The binder here, a nanobody, covers a patch of the acyl-coenzyme A thioesterase THEM4 from Percomorphaceae, made up of one face of a helix and the strands beside it. The surface mixes exposed hydrophobic side chains with polar and charged ones.

Target sequence: MSMGGAIATMIDTVTGTHATFLSGPVMTANLNINYRRPIPLGSTVLLESSLEKKEGRKTFITCRVTSTDGSKLHTETSALFLSITASHLLGG

Starting nanobody: QVQLQESGGGLVQAGESLRLSCAASGGTSSIYRMGWFRQAPGKEREFVASISKYGTPDYAMDFVKGRFTISRDNSKNTLYLQMNSLKPEDTAVYYCAAEVTSYSSGGFGFTPYWGQGTQVTVSS

Modelled complex:
Amino acid sequence: MSMGGAIATMIDTVTGTHATFLSGPVMTANLNINYRRPIPLGSTVLLESSLEKKEGRKTFITCRVTSTDGSKLHTETSALFLSITASHLLGG
Amino acid sequence: QVQLQESGGGLVQAGESLRLSCAASGGTSSIYRMGWFRQAPGKEREFVASISKYGTPDYAMDFVKGRFTISRDNSKNTLYLQMNSLKPEDTAVYYCAAEVTSYSSGGFGFTPYWGQGTQVTVSS
């Protein structure tokens, strides 16, 4: 079984929880995964997400998936999350 | 259960420096990201800085970049925030937070934990 489906789930979780940590409750507006290199079955990879920027309600997160020594880039992800606040809930 | 204890807060003069610490205990091998947040009276809690277990930092944009440095000692399970050139506007309760990885039947995820906070007061 390839790692492609499993890694996409991990990326979604990592970027979403990162955004939630920084900004509180969010909803996903966009998740764009660029697959550069297949991940061999049984291999170990590192997932690293970073805050790109925050603009008002928007939180932009990037995520890179690499080999453990960083020499191979497997995926790059750009993600956009929108904050959920009490005013949004009331506006219904 | 991860427990977080902040220390290093206090009263300082504008222009001075202060170093906050956050000691983590209980289940610390599962801590992925740690961060600092702050809340001034009458304001919403706001993100200050965070750092992953691999050392990659995030900073809130303009008001902290260049003045504050986040760091982490994984061997001591301790998070630091070095705050330089302090201003009265930095007066707040500073909270440590941690994200802990979860491998439950509900899948892979992260659980946030919060400290009780430490007061930083910067007088002019």

Residues are numbered sequentially along each chain, without an antibody numbering scheme. All structures and outcomes here are computed predictions, and none has been checked at the bench.

At the start, the nanobody's Arg33, Phe37, Ser50, Ala97 and Glu99 gather around Phe21 on the target helix. Arg33 and Asp58 hydrogen bond to the target's His18, while CDR2 reaches across to the strand carrying Leu46 and Glu48.

## Trial 1: T56V and S102D

For the T56V/S102D variant, we'd expect stronger binding than for the starting design. Thr56 in CDR2 hydrogen bonds to the target's Glu48, whereas valine, similar in shape but without the hydroxyl, only grazes Glu48 and the target's Ser50. Position 102 in CDR3 makes no lasting contact as either serine or aspartate.

The pose also shifts. The nanobody's Phe47 now rests on the target's Leu51 and Lys54, and its Tyr103 on Thr13, while Arg33 loses a hydrogen bond to the target's Ser49 and Tyr54 leaves Leu46. The new seating may explain the gain, though neither mutation can be credited alone. Both are carried forward.

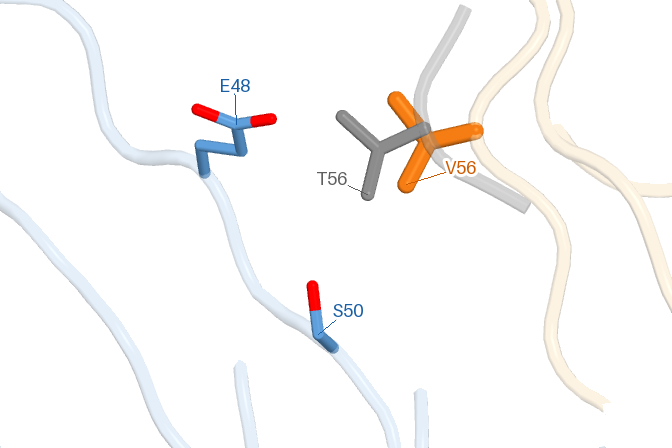
T56V beside the target's Glu48 and Ser50, with the old side chain gray, the new one orange and target residues blue. Each close-up shows one of several predicted models, with close polar atoms joined by dashes; a bond that most other predictions lack is treated as absent in the text.

## Trial 2: A97F

Versus the best design so far, the A97F variant is probably a much weaker binder. Ala97 in CDR3 sets its methyl group against the target's Phe21, and with phenylalanine there, no reliable bound arrangement emerges. Pairing two aromatic rings sounds attractive, but the target's ring probably fills the available space already. Alanine stays.

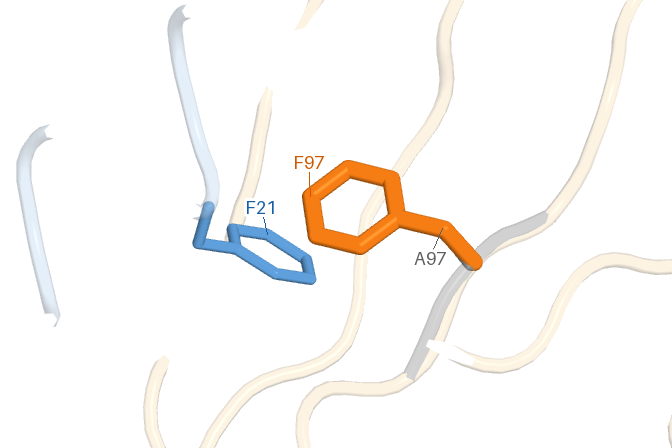
A97F laid onto the earlier design's pose, with the target's Phe21.

## Trial 3: G35M

With G35M, the nanobody's predicted hold on the target loosens drastically. Gly35 in CDR1 lies just within reach of the target's Phe21, and the methionine variant finds no convincing way to dock. Having no side chain, glycine likely leaves a hollow for the ring that methionine would occupy. Glycine stays.

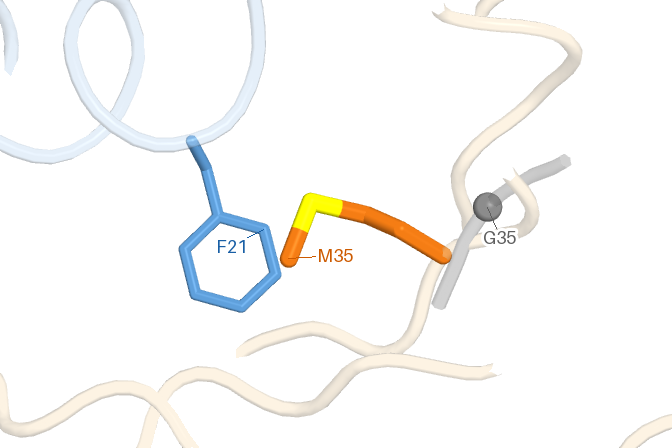
G35M near the target's Phe21.

## Trial 4: Y54R

We'd expect the Y54R variant to bind more strongly than the best design so far. Tyr54 in CDR2 has had no steady partner since the pose shifted. Arginine packs against the target's Leu46 and forms a salt bridge with Glu48. It seems well matched to this strand, offering a hydrocarbon stem to the leucine and a positive tip to the carboxylate. Y54R is carried forward.

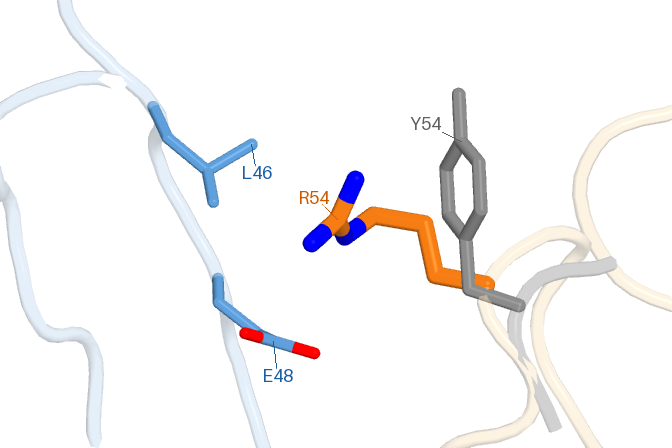
Y54R with the target's Leu46 and Glu48.

## Trial 5: R54T and F108W

Next to the best design so far, the R54T/F108W variant is probably an equally good binder. Threonine gives up Arg54's salt bridge and its contact with the target's Leu46, but still hydrogen bonds to Glu48. In CDR3, Phe108 lies against the target's Asp12, Thr13, Gly16, Val26 and Phe81. Tryptophan covers much the same ground and, having a ring NH, hydrogen bonds to Asp12. Each change could be neutral, or a gain could be masking a loss. Neither is kept.

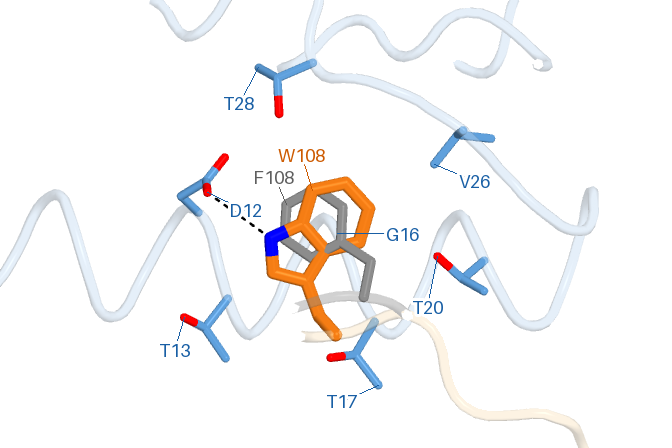
F108W among the target's Asp12, Thr13, Gly16, Thr17, Thr20, Val26 and Thr28.

## Trial 6: G35N and E99W

With G35N and E99W, the modelled grip on the target becomes far looser. Gly35 skims the target's Phe21, and Glu99 in CDR3 lies along Thr17 and Phe21. The double mutant has no dependable pose. Both mutations add bulk near the same ring, so crowding is plausible, but this trial cannot divide the blame. Both are dropped.

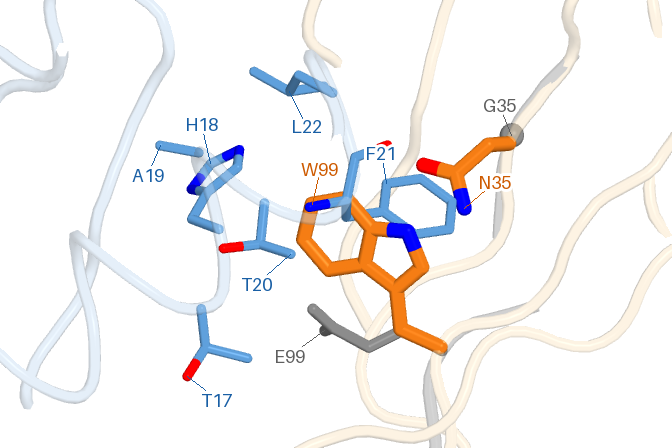
E99W and G35N laid onto the earlier design's pose, with target residues Thr17 through Leu22.

## Trial 7: V56K

For the V56K variant, binding should be on par with the best design so far, going by the prediction. In the current design, Val56 leans on the target's Glu48. Lysine preserves that contact and adds a hydrogen bond to the target's Ser50, but forms no salt bridge. An exposed hydrogen bond often earns little because water is an equally good partner, which may be the case here. Valine stays.

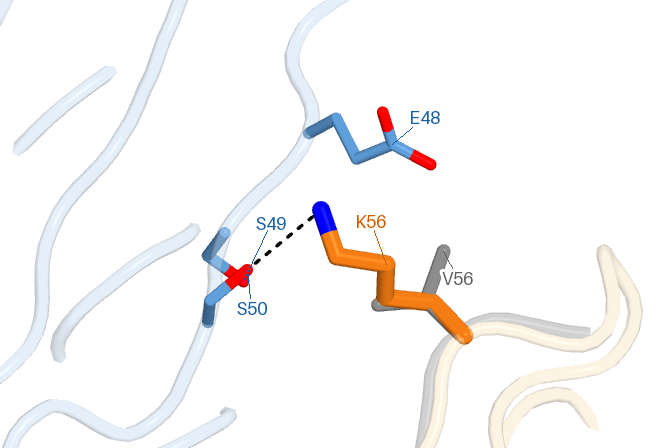
V56K beside the target's Glu48, Ser49 and Ser50.

## Trial 8: A97E and T101I

Compared with the best design so far, the A97E/T101I variant is probably the weaker binder by a wide margin. Ala97 sits against the target's Phe21, while Thr101 in CDR3 only brushes Thr17. With both replaced, the complex cannot be placed with confidence. I suspect the glutamate, which brings size and charge to a spot that already rejected phenylalanine, but isoleucine's part is not isolated. Neither is kept.

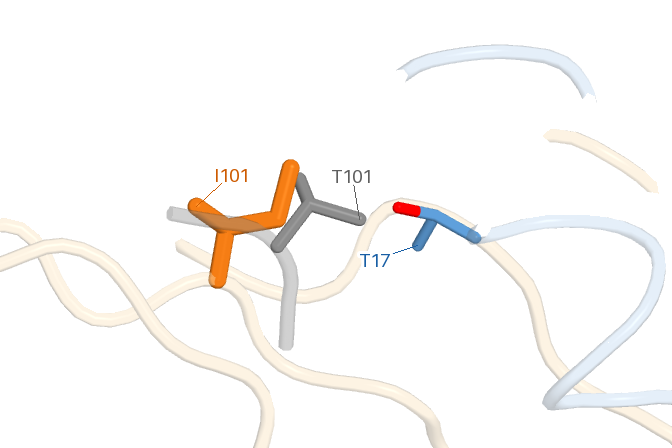
T101I laid onto the earlier design's pose, with the target's Thr17.

## Trial 9: S50R and Y103S

With S50R and Y103S, the predicted hold weakens sharply. The nanobody's Ser50 in CDR2 touches the target's Phe21, and Tyr103 in CDR3 covers Thr13 and Thr17. The variant settles into no trustworthy pose. Arginine may overfill the space beside Phe21, serine may strip useful packing from the helix, or both. The pair is discarded.

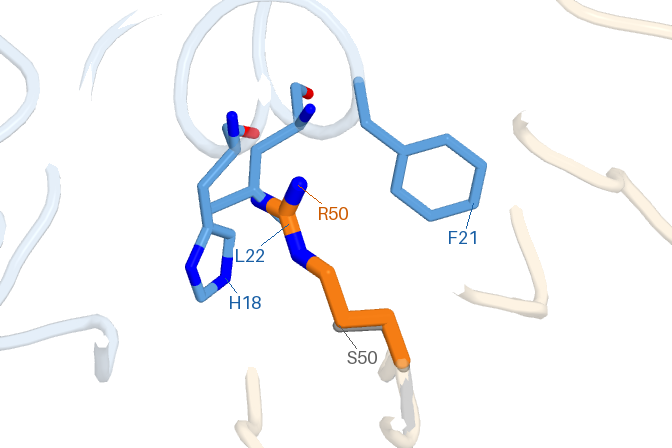
S50R laid onto the earlier design's pose, with the target's His18, Phe21 and Leu22.

## Trial 10: S50V and V56T

For the S50V/V56T variant, we'd expect weaker binding than for the best design so far. Valine at nanobody position 50 keeps serine's contact with the target's Phe21 and also reaches Leu22. Threonine at 56 loses valine's packing on Glu48, only glancing off the target's Ser50. Farther away, the nanobody's Phe108 loses touch with Asp12 and Phe81. Those losses may outweigh the extra hydrophobic contact, though either mutation could be responsible. Neither is kept.

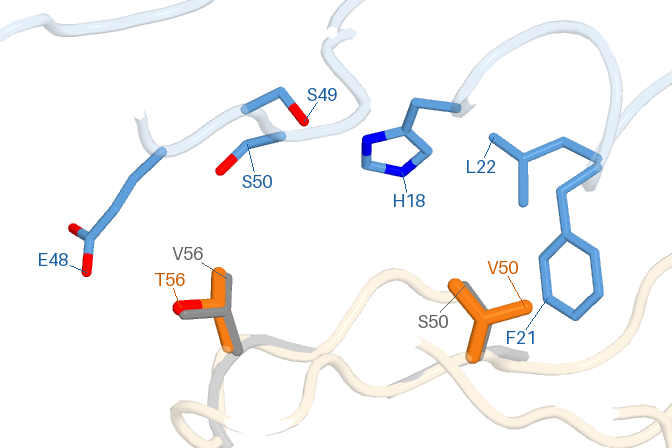
S50V and V56T with the target's His18, Phe21, Leu22, Glu48, Ser49 and Ser50.

## Trial 11: A97G and F110Y

Against the best design so far, the A97G/F110Y variant probably binds about equally well. Removing Ala97's methyl leaves only a faint contact with the target's Phe21. In CDR3, Phe110 is barely in reach of the target's Thr20, while tyrosine settles against Thr17. The two effects might offset each other, but shrinking position 97 appears much easier to accommodate than enlarging it. The design stays as it is.

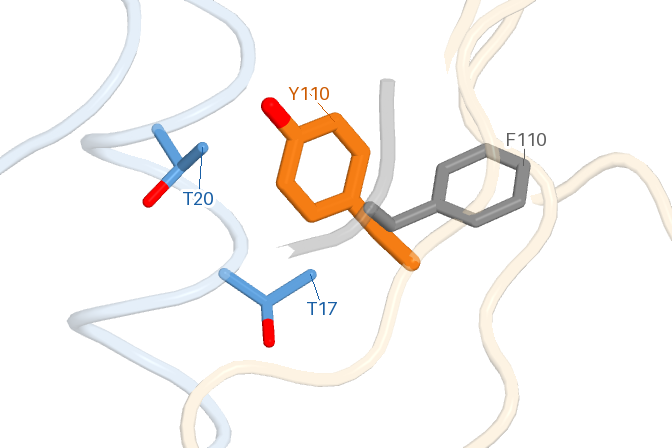
F110Y with the target's Thr17 and Thr20.

## Trial 12: E99W

With E99W alone, the computed grip on the target loosens greatly. Glutamate contacts both Thr17 and Phe21 on the target, but tryptophan retains only Phe21, and the pose shifts. The nanobody's Tyr32 picks up packing on Val14 and hydrogen bonds to Ser49, while Arg33 comes off Phe21, Phe37 off Leu22 and Arg54 off Leu46.

The bulky indole seems to pry the nanobody out of a better fit. This mutation could therefore account for the loss in trial 6, leaving G35N's own effect unknown. Glutamate stays.

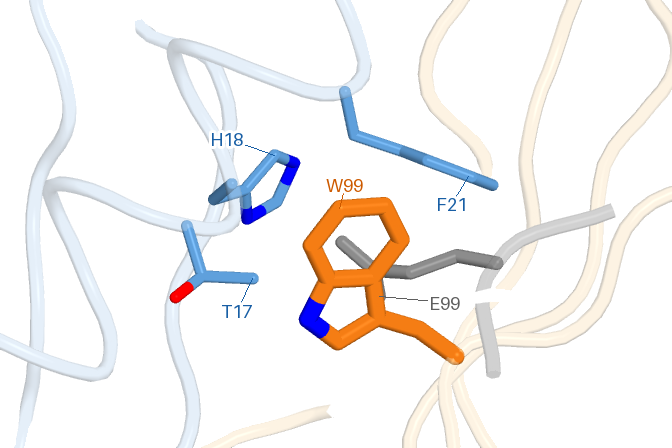
E99W with the target's Thr17, His18 and Phe21.

## Trial 13: T101P

For the T101P variant, we'd expect binding to be stronger than that of the best design so far. Threonine and proline both just brush the target's Thr17, so local contacts don't explain it. The one addition is over in CDR2, where Arg54 now packs against the target's Glu48 besides forming the salt bridge. Proline restricts the backbone and may steady CDR3 in a useful shape, but that is a guess. T101P is carried forward.

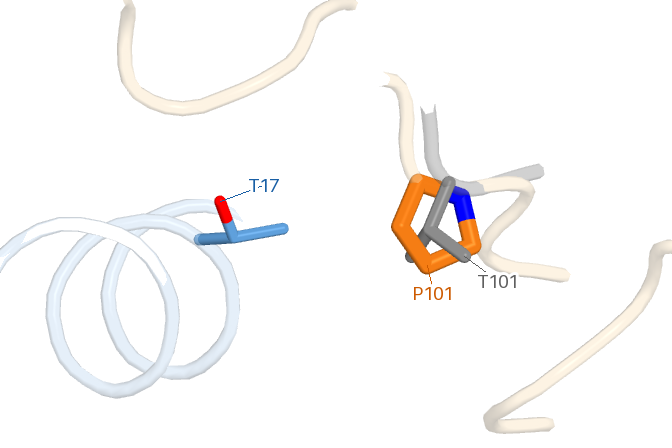
T101P beside the target's Thr17.

## Trial 14: A97F

Versus the best design so far, which now includes Arg54 and Pro101, the A97F variant is again probably far weaker. Alanine fits against the target's Phe21, while phenylalanine yields no credible complex. Seeing this in two backgrounds supports the idea of a tight size limit. Alanine stays.

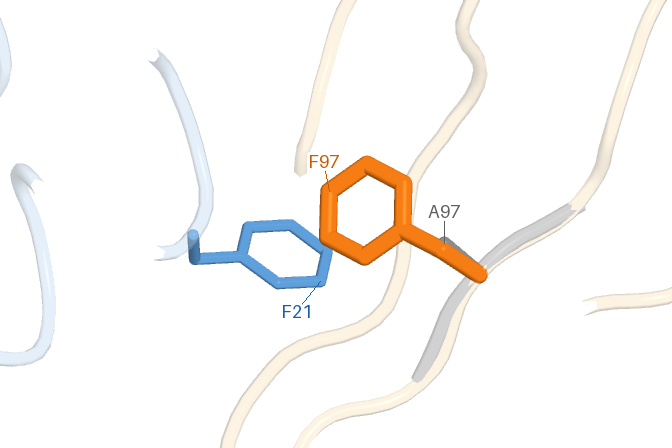
A97F laid onto the earlier design's pose, next to the target's Phe21.

## Trial 15: V56Y and P101N

With V56Y and P101N, the predicted hold on the target slackens. Val56 at this stage only skims the target's Glu48, Ser49 and Ser50, and tyrosine makes fuller contact with Glu48. Asparagine grazes the target's Thr17 just as proline does. Meanwhile, Arg54 loses the packing on Glu48 that arrived with proline. Removing proline may undo that gain, or tyrosine may compete with arginine for room. Both mutations are dropped.

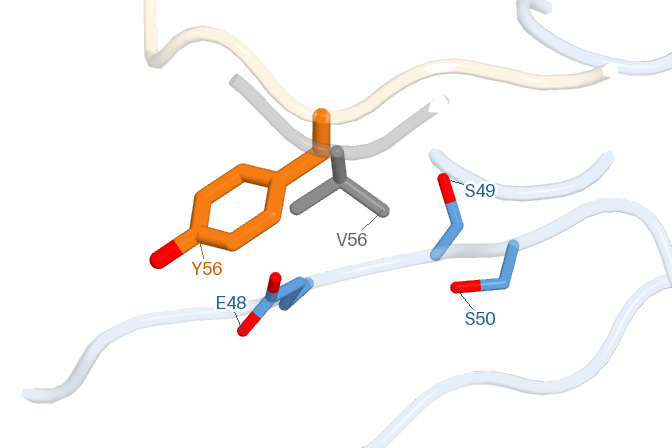
V56Y with the target's Glu48, Ser49 and Ser50.

## Trial 16: S50N and V56I

We'd expect the S50N/V56I variant to bind more weakly than the best design so far. Asparagine at nanobody position 50 stays against the target's Phe21 and adds a hydrogen bond to His18, and isoleucine packs on Glu48 more fully than valine. However, Pro112 in CDR3 loses its contact with Phe21. A larger residue at 50 may disturb how the ring is enclosed, although isoleucine's contribution can't be separated out. Neither is kept.

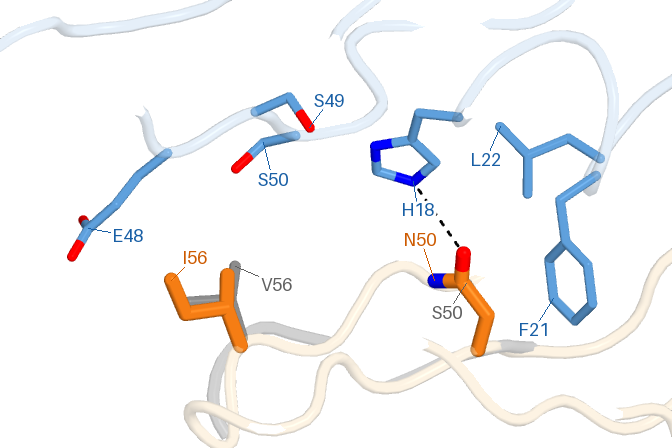
S50N and V56I with the target's His18, Phe21, Leu22, Glu48, Ser49 and Ser50.

## Trial 17: P112K

Relative to the best design so far, the P112K variant is probably the weaker binder. Pro112 rests against the target's Phe21. Lysine does too, and adds a hydrogen bond to that residue's backbone, but the nanobody's Glu99 slips off Thr17. Trading a rigid residue for a flexible one may unsettle the loop by more than the new bond repays. Proline stays.

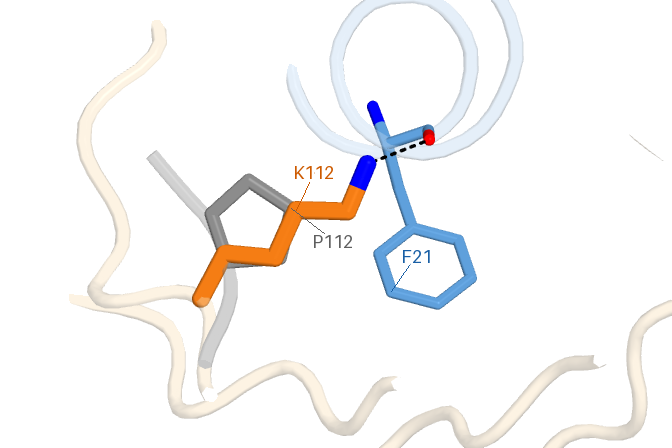
P112K with the target's Phe21.

## What this target wants

The best design overall comes from trial 13 and carries Y54R, T56V, T101P and S102D. It is predicted to bind far better than the starting nanobody, with a confidently modelled interface.

Final sequence: QVQLQESGGGLVQAGESLRLSCAASGGTSSIYRMGWFRQAPGKEREFVASISKRGVPDYAMDFVKGRFTISRDNSKNTLYLQMNSLKPEDTAVYYCAAEVPDYSSGGFGFTPYWGQGTQVTVSS

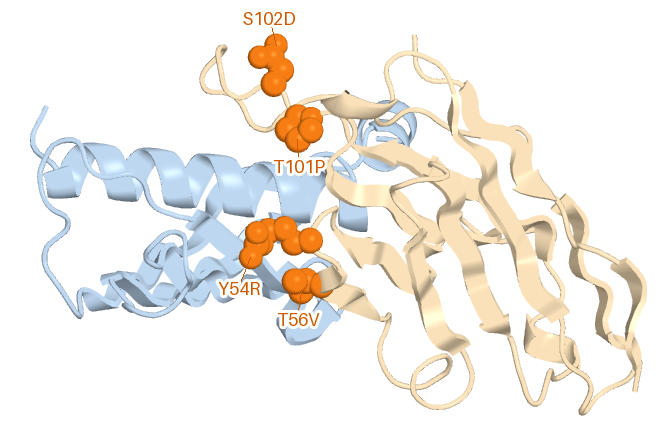
The whole final complex, with the target pale blue, the nanobody pale orange and side chains that differ from the start as orange spheres.

Above all, the predictions favor a snug pocket for the target's Phe21, lined by the nanobody's Arg33, Phe37, Ser50, Ala97, Glu99 and Pro112. They favor keeping positions 35, 50 and 97 small, with glutamate at 99 and proline at 112. Avoid adding bulk here, since every variant that enlarged 35, 50, 97 or 99 is predicted to bind worse, though several carried a second mutation.

Around that pocket, the favored design holds the target's His18 with hydrogen bonds from Arg33 and Asp58. Aromatic side chains cover the flanks, with Phe37 and Phe47 on the target's Leu22, Phe47 also on Leu51 and Lys54, and Tyr103 and Phe108 along the helix around Thr13. Most of these were never varied, so their importance is inferred from contacts.

On the strand, the predictions favor a polar partner for the target's Glu48 at nanobody position 54, with arginine best supported, and either valine or lysine at 56. They also favor proline at 101, despite its minimal contact. An extra hydrogen bond alone is a poor reason to keep a mutation, especially if it comes at the cost of packing on the target helix.